The target is a bacterial DUF6883 domain-containing protein, with the sequence: MKLPNPSKTFIDDNKLAGYSLNVNHDEGKHKARVFKSALNLTIDNIEELKQALLEAVKTYEAILDKANSYGQKYIIDFPLTRDNKTAIVHSVWIVRNDENFPRLVTCYLL

The starting binder is a nanobody (VHH) of 118 residues: EVQLVESGGGLVQPGRSLTLSCAASGFTFPVRVMGWYRQAPGKQRELVAAIIRGQPFYADSVKGRFTISRDNAKNSIYLQMNSLRPEDTALYYCARFEISGGEAILVWGQGTQVTVSS

The two are predicted to dock like this:
């Protein structure tokens, strides 16, 4: 199934810059290094990753994941090509109970 | 326990074909994401092809030459490699990605060597 209201998708830039692409983050640094090694994608390229995530919500079907007290989670796995390298992005989204649009929870490369 | 066993590698001349096989055990097909990766000497591992929810995806360098397929009855995925080039020389890995608590967990085998040389 596709997520609702993809044009209203919310991606917190601090989530991407502060965790997913932050090589100095205690928990996320290993995942950030994989973005660099697999796609040469770093915090300097944050807008490229953001646009890829926004396009993925419009393009690919989501897989239902677990719900929690805040909402329903979804997974979108999709290919991303950059600089003649291709990797699979694993992205986790939530649609909160009182909202009708996706919010990015996390993303990293497979 | 999940196990992945690759086979079908070998030494071939440029322009020839090979079929790689990956036999899987310890889980039931179909799975969400499976694919083929390769690693050439001195280079990082790269994605070659994947099946994501039944849809195939390919690296640009192999599009039109390689075909990934799945046989659920045999618990196997395959990589048909046509028009092989010297730059396709690498150790080829089958990989499976499982989801646990929203996190992807990688399982892969030992790999099968493909060497393309005159």
């Amino acid at each position: 199934m596709k997520l609702p209201n993809p044009s209203k998708t919310f991606i917190d830039d601090n989530k991407l810059a502060g965790y997913s692409l932050n090589v100095n983050h205690d928990e996320g640094k290993h995942k950030a290094r994989v973005f660099k090694s697999a796609l040469n994608l770093t915090i300097d390229n944050i807008e490229e990753l953001k646009q890829a995530l926004l396009e993925a919500v419009k393009t690919y079907e989501a897989i239902l994941d677990k719900a929690n007290s805040y909402g329903q989670k979804y997974i979108i796995d999709f290919p991303l090509t950059r600089d003649n390298k291709t990797a699979i992005v694993h992205s986790v989204w939530i649609v909160r109970n009182d909202e009708n649009f996706p919010r990015l929870v996390t993303c990293y490369l497979l | 326990e999940v196990q992945l066993v690759e086979s079908g590698g070998g030494l071939v001349q440029p322009g020839r074909s090979l079929t790689l096989s990956c036999a899987a055990s310890g889980f039931t097909f179909p799975v969400r994401v499976m694919g083929w990766y390769r690693q050439a000497p001195g280079k990082q591992r790269e994605l070659v092809a994947a099946i994501i929810r039944g849809q195939p995806f390919y690296a640009d360098s192999v599009k039109g030459r390689f075909t990934i397929s799945r046989d659920n009855a045999k618990n196997s995925i395959y990589l048909q490699m046509n028009s092989l080039r010297p730059e396709d020389t690498a150790l080829y890995y089958c990989a499976r990605f499982e989801i646990s608590g929203g996190e992807a967990i990688l399982v892969w085998g030992q790999g099968t060597q493909v060497t393309v040389s005159s």

The site lies mostly on the target's strands, where the nonpolar I63, I75, P79 and I88 mix with the acidic D77 and the rings of H90 and Y108. A target helix supplies K31 and a loop supplies L110. The binder's CDR1 and CDR2 cover the area around I63, D77 and P79, its framework residue L47 lies on target T86, A87 and I88, and its CDR3 reaches target K31, I75, H90, Y108 and L110.

All structures and binding effects described here are computed, not measured. Each mutant is built on, and compared with, the best design so far, called the baseline.

The complex formed by the target and the binder bearing G to S at position 102 and E to Q at position 103 is predicted to be about as tight as the starting one. In CDR3, S102 keeps the backbone hydrogen bond to target H90, adds hydrogen bonds to D65 and K73, and touches V92. Q103, however, gives up the glutamate's salt bridge to target K31 and its hydrogen bond to Y108. Gains and losses may cancel, and neither edit is kept.

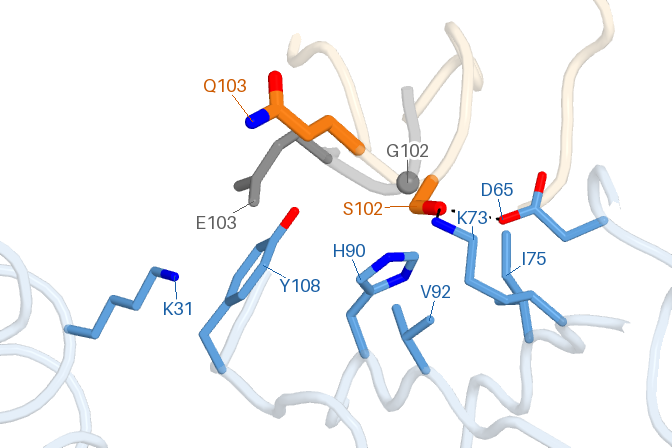
G to S at position 102 and E to Q at position 103, with old side chains in gray, new ones in orange, and target residues including K31, D65, K73 and H90 in blue. These views use one predicted model apiece and draw its polar contacts as dashes; the description keeps to bonds found in a majority of the models.

What the mutant with F to S at position 57 and G to N at position 102 does to predicted binding is reduce it. In the baseline, F57 of CDR2 rests on target Y60 and P79. The mutant cannot be placed reliably, so its contacts are unknown. Loss of the aromatic ring is a plausible cost, but the two edits cannot be separated.

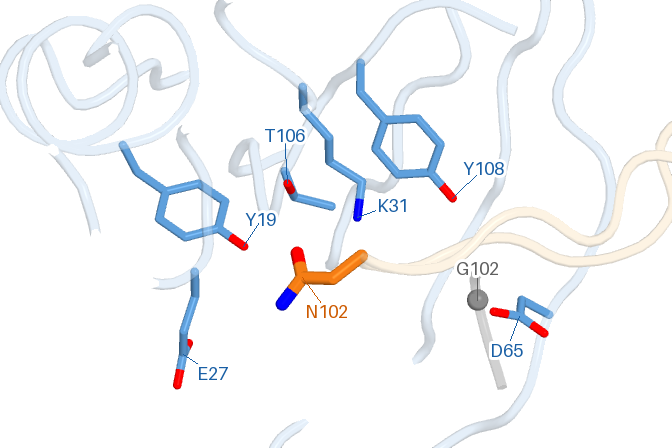
G to N at position 102, overlaid on the earlier design's pose, near target K31, D65 and Y108.

Consider R to N at position 53, which is predicted to improve binding. Both side chains at this CDR2 position lie against target I63, so the contacts do not explain the gain. A short, neutral amide may suit that nonpolar neighbor better than a long, charged arginine. N53 joins the baseline.

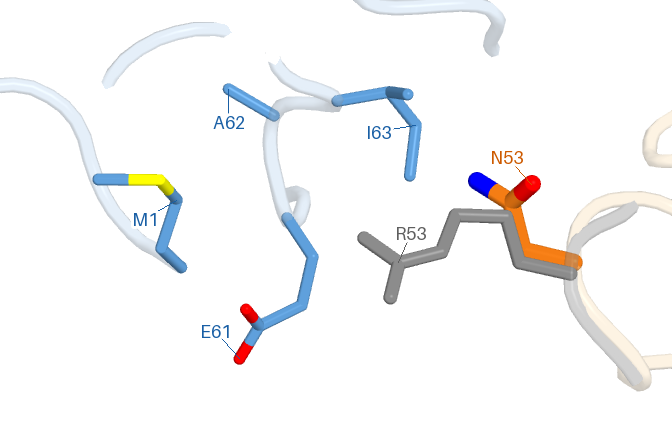
R to N at position 53, beside target E61, A62 and I63.

The binder bearing V to I at position 33 and I to Y at position 105 is expected to engage the target more tightly than the baseline does. In CDR1, I33 keeps the valine's contact with target D77 and, one carbon larger, also reaches I88. In CDR3, Y105 grazes target L110, where isoleucine has no lasting contact. Binder F97 gains target H90 and binder L106 gains target L110, while binder I99 and G102 lose their holds on target I75 and H90. Better overall packing may be responsible, though neither edit can be credited alone. Both are carried forward.

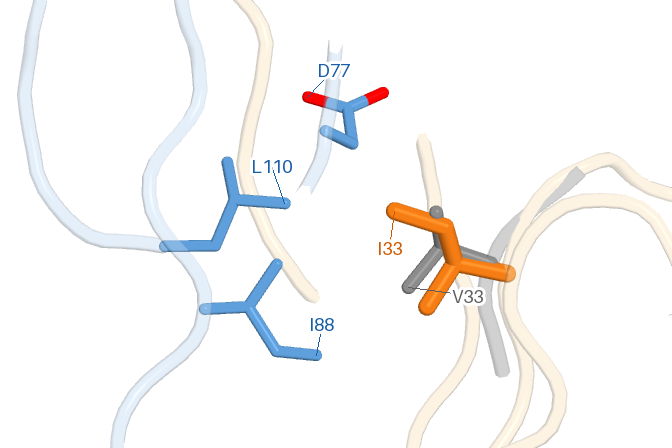
V to I at position 33, with target D77, I88 and L110.

Swapped into the baseline, F to M at position 57 and F to W at position 97 together impair modelled binding. M57 keeps target P79 but loses Y60, and W97 in CDR3 keeps target L110 but loses H90. Binder A104 also loses its contact with target H90 and its backbone hydrogen bond to Y108, which bonds to binder G102 instead, and framework Q44 leaves target S37. The spread of these losses suggests a shifted fit.

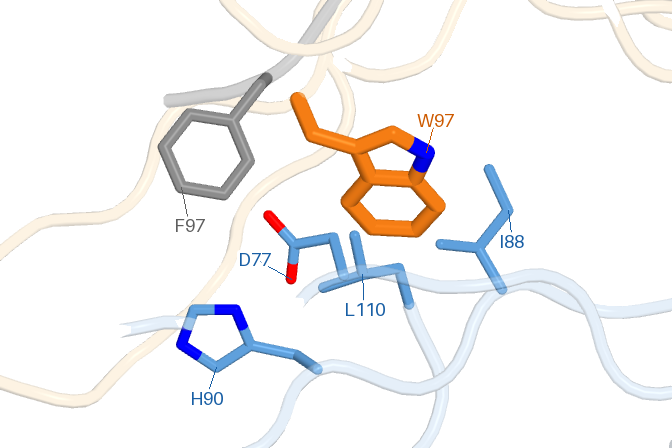
F to W at position 97, among target D77, I88, H90 and L110.

Engineered into the baseline, I to V at position 52 and F to W at position 57 are predicted to loosen binding greatly. Before the edits, I52 in CDR2 packs against target D77 and I88, and F57 against target Y60 and P79. No dependable pose emerges afterward. Shrinking one side chain while enlarging the other may spoil a closely fitted nonpolar surface.

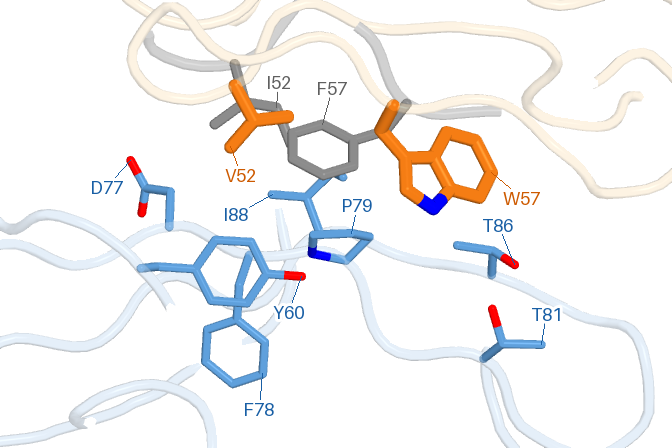
I to V at position 52 and F to W at position 57, with target Y60, D77, P79 and I88.

With F to W at position 97 and A to V at position 104, the complex is predicted to be far looser than with the baseline. Both original CDR3 residues touch target H90, and the backbone of A104 bonds to target Y108. Two larger side chains might crowd this area, but the mutant's placement is too uncertain to show it.

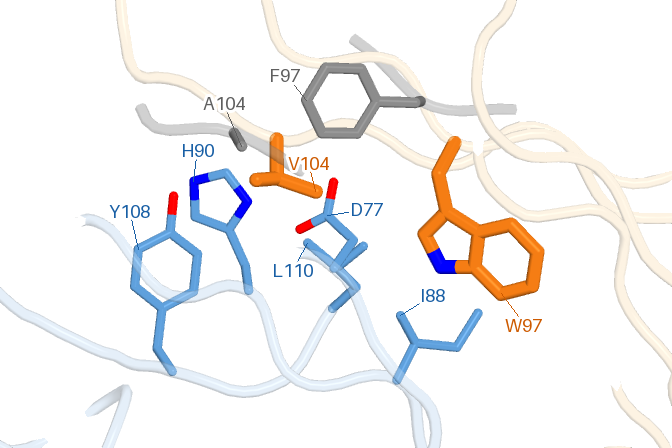
F to W at position 97 and A to V at position 104, near target H90, Y108 and L110.

The computed effect of R to K at position 32 is to reduce binding. In the current baseline, this CDR1 arginine forms a salt bridge with target D77. Lysine has the same charge but settles against target I63 instead. Binder I33, F97 and L106 lose contacts with target I88, H90 and L110 respectively, although binder I99 gains one with H90. Positive charge alone appears insufficient here, and R32 stays.

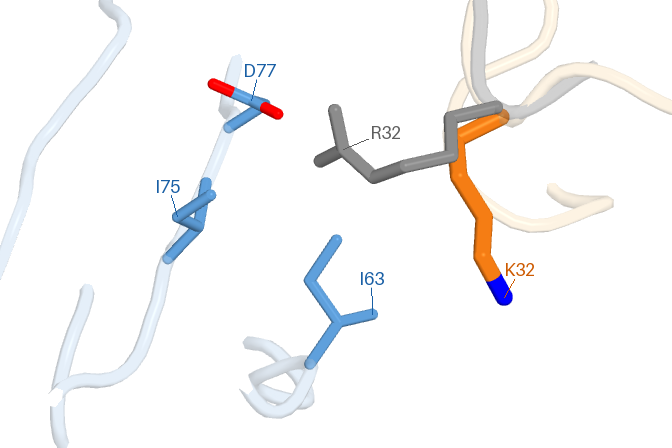
R to K at position 32, with target I63, I75 and D77.

Consider F to R at position 97, which is expected to improve binding greatly. Phenylalanine lies against target H90 and L110. Arginine keeps the L110 contact and forms a salt bridge with target D77, taking over that role from binder R32. Binder A104 also gains packing against target Y108. Arginine probably suits this mixed surface because its hydrocarbon stem can pack while its charged tip pairs with the carboxylate. This mutant becomes the baseline.

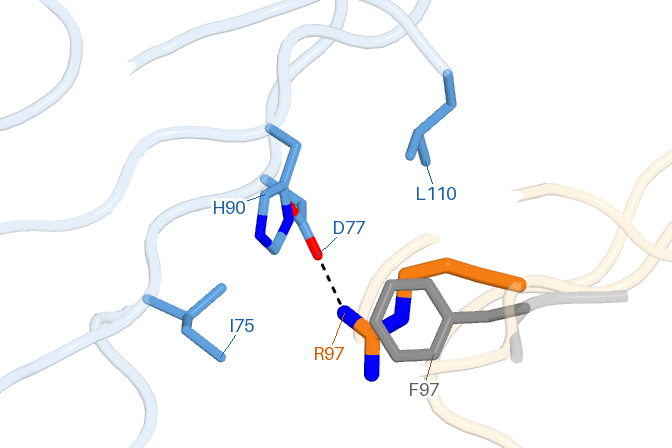
F to R at position 97, among target I75, D77, H90 and L110.

The binder bearing A to L at position 50 is predicted to engage the target far less tightly than the baseline does. The CDR2 alanine only brushes target I88, whereas leucine packs against it. In exchange, binder L47 and I52 both lose I88, and binder N53 loses target I63. The larger side chain seems to act as a wedge, making its own contact at its neighbors' expense.

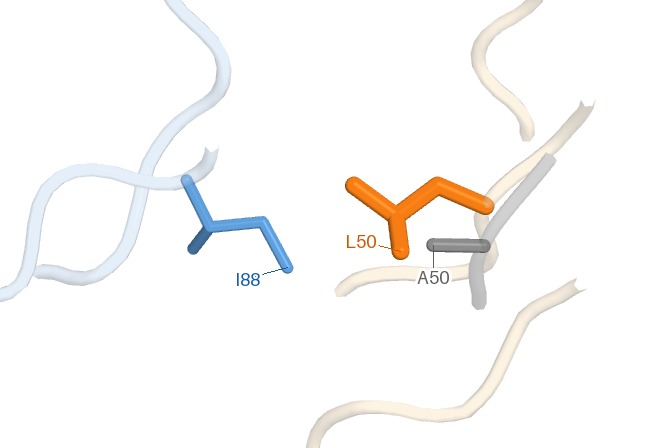
A to L at position 50, beside target I88.

Swapped into the baseline, N to H at position 53 impairs predicted binding. Histidine retains target I63 and adds both packing and a hydrogen bond to target D77, so the contacts do not account for the result. Since arginine also fares worse than asparagine here, the position may prefer a compact side chain.

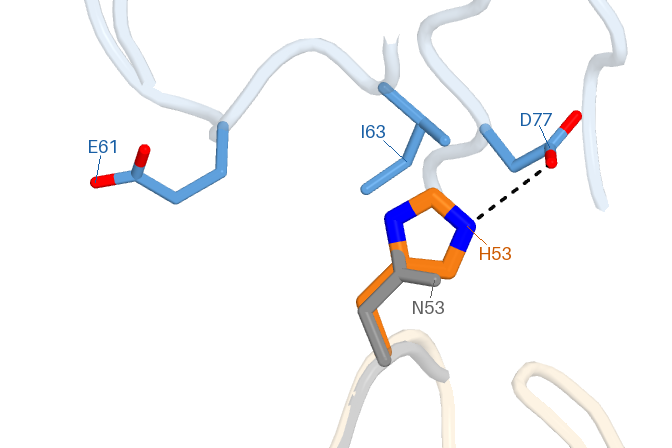
N to H at position 53, with target E61, I63 and D77.

Engineered into the baseline, I to S at position 99 and A to P at position 104 loosen the modelled complex. S99 loses the isoleucine's faint contacts with target I75 and H90. P104 keeps the alanine's interactions, including the backbone hydrogen bond to target Y108, and adds target L110. The cost could lie in lost nonpolar surface or in proline's constraint on CDR3, and the contacts do not settle which.

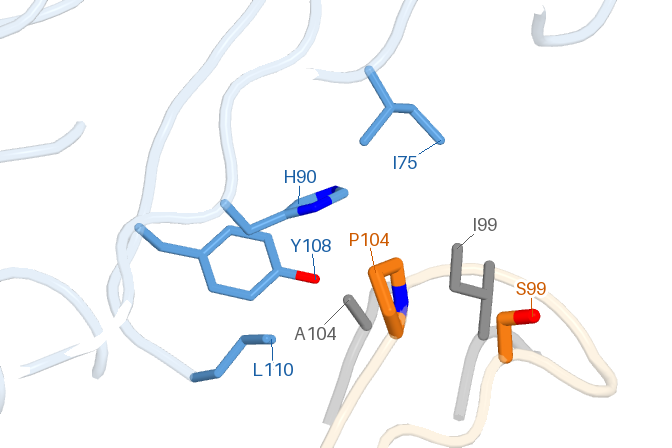
I to S at position 99 and A to P at position 104, near target I75, H90, Y108 and L110.

The complex with the binder bearing L to Y at position 106 is computed to be much looser than with the baseline. Either CDR3 residue packs against target L110, so no lost contact explains the drop. A flat ring with a polar hydroxyl may fit there less well than a branched aliphatic chain.

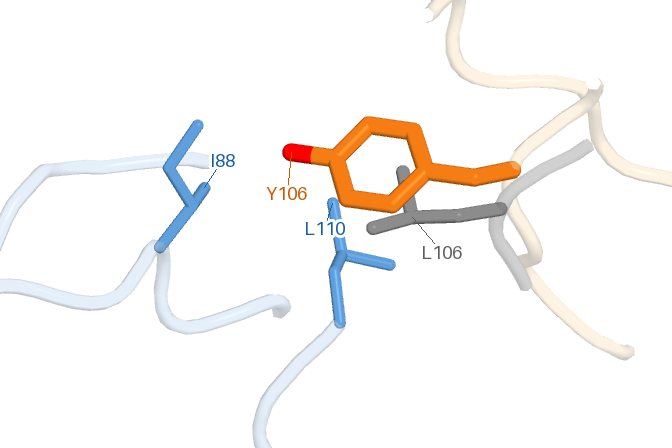
L to Y at position 106, with target I88 and L110.

What A to S at position 50 and A to E at position 59 do to predicted binding is reduce it sharply. Both CDR2 positions remain at the fringe of contact, S50 near target I88 and E59 near target T86 and now N84. The contacts reveal little, but a hydroxyl or carboxylate that is partly shielded from water without gaining a partner can be costly. Either edit could be responsible.

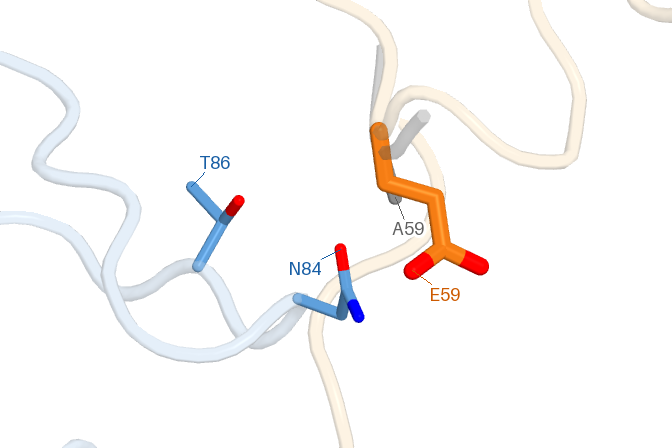
A to E at position 59, near target N84 and T86.

Consider I to F at position 99, which is predicted to leave binding about the same. The ring packs against target I75 and H90, which isoleucine only skims. The added contact brings no evident benefit, and the baseline keeps I99.

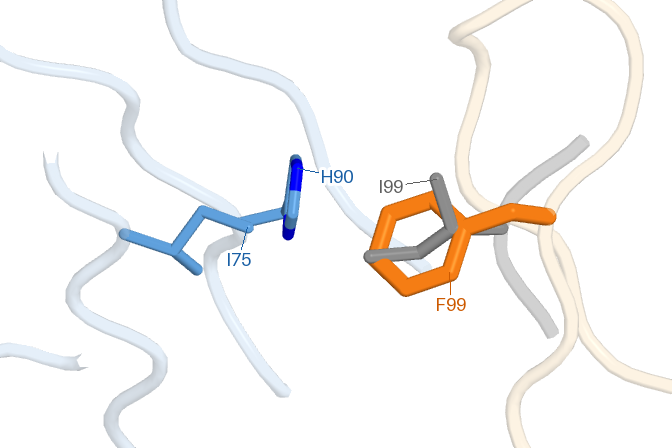
I to F at position 99, with target I75 and H90.

The binder bearing R to F at position 32 is expected to engage the target less tightly than the baseline does. With binder R97 now paired to target D77, R32 lies against target I63, and phenylalanine does the same. The contacts leave the loss unexplained. As lysine also falls short, arginine's combination of reach and charge may matter.

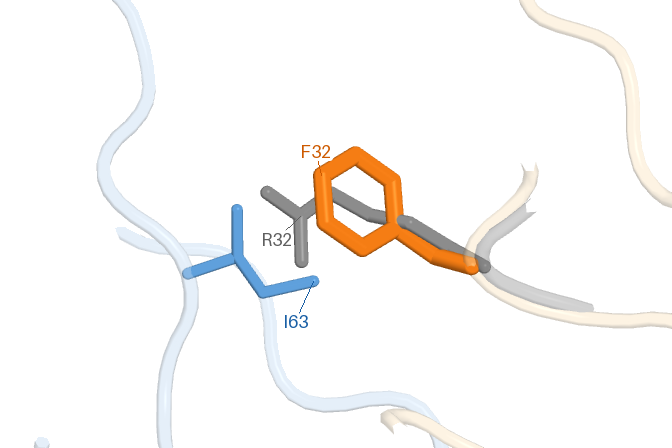
R to F at position 32, beside target I63.

Swapped into the baseline alone, A to V at position 104 impairs computed binding. Valine keeps target H90 and the backbone hydrogen bond to Y108, but trades packing against Y108 for L110. Binder R97 loses target L110, and binder L47 loses target I88. The branched side chain appears to displace its neighbors, consistent with the poorer predictions for both double mutants that enlarge this position.

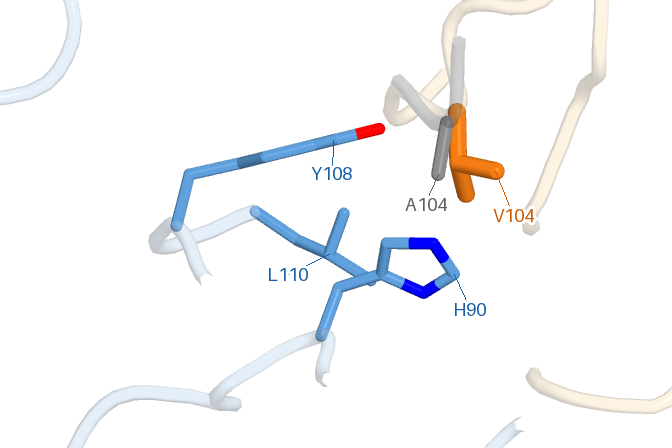
A to V at position 104, among target H90, Y108 and L110.

The best design overall carries V to I at position 33, R to N at position 53, F to R at position 97 and I to Y at position 105. It is predicted to bind far better than the start, and its interface is modelled with confidence.

Its sequence is: EVQLVESGGGLVQPGRSLTLSCAASGFTFPVRIMGWYRQAPGKQRELVAAIINGQPFYADSVKGRFTISRDNAKNSIYLQMNSLRPEDTALYYCARREISGGEAYLVWGQGTQVTVSS

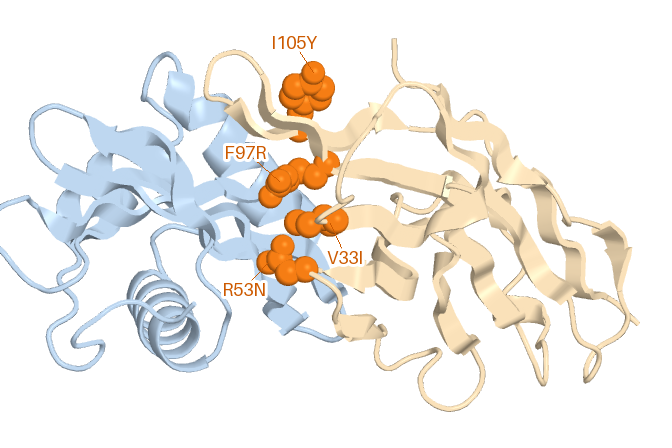
The final complex, with the target in pale blue, the binder in pale orange, and side chains that differ from the start as orange spheres.

For this target, the predictions favor a binder that pairs with the site's charges amid closely fitted nonpolar packing. The clearest preference is for arginine at binder position 97, bridging to target D77 while touching L110. Binder E103 supplies another salt bridge, to target K31. Aliphatic side chains at binder positions 33, 47 and 52, with phenylalanine at 57, cover target D77, P79, T86 and I88, and leucine at 106 meets target L110. Beside target I63, the favored binder residues are arginine at 32 and asparagine at 53. Alanine suits binder position 104, where it fits against target H90 and bonds through its backbone to Y108, while position 99 accepts isoleucine or phenylalanine.

The predictions disfavor extra bulk at binder positions 50, 104 and 106. On the weaker evidence of paired edits, they also disfavor replacing F57 or making positions 50 and 59 polar. An added contact is not enough in itself, especially when neighboring residues lose theirs.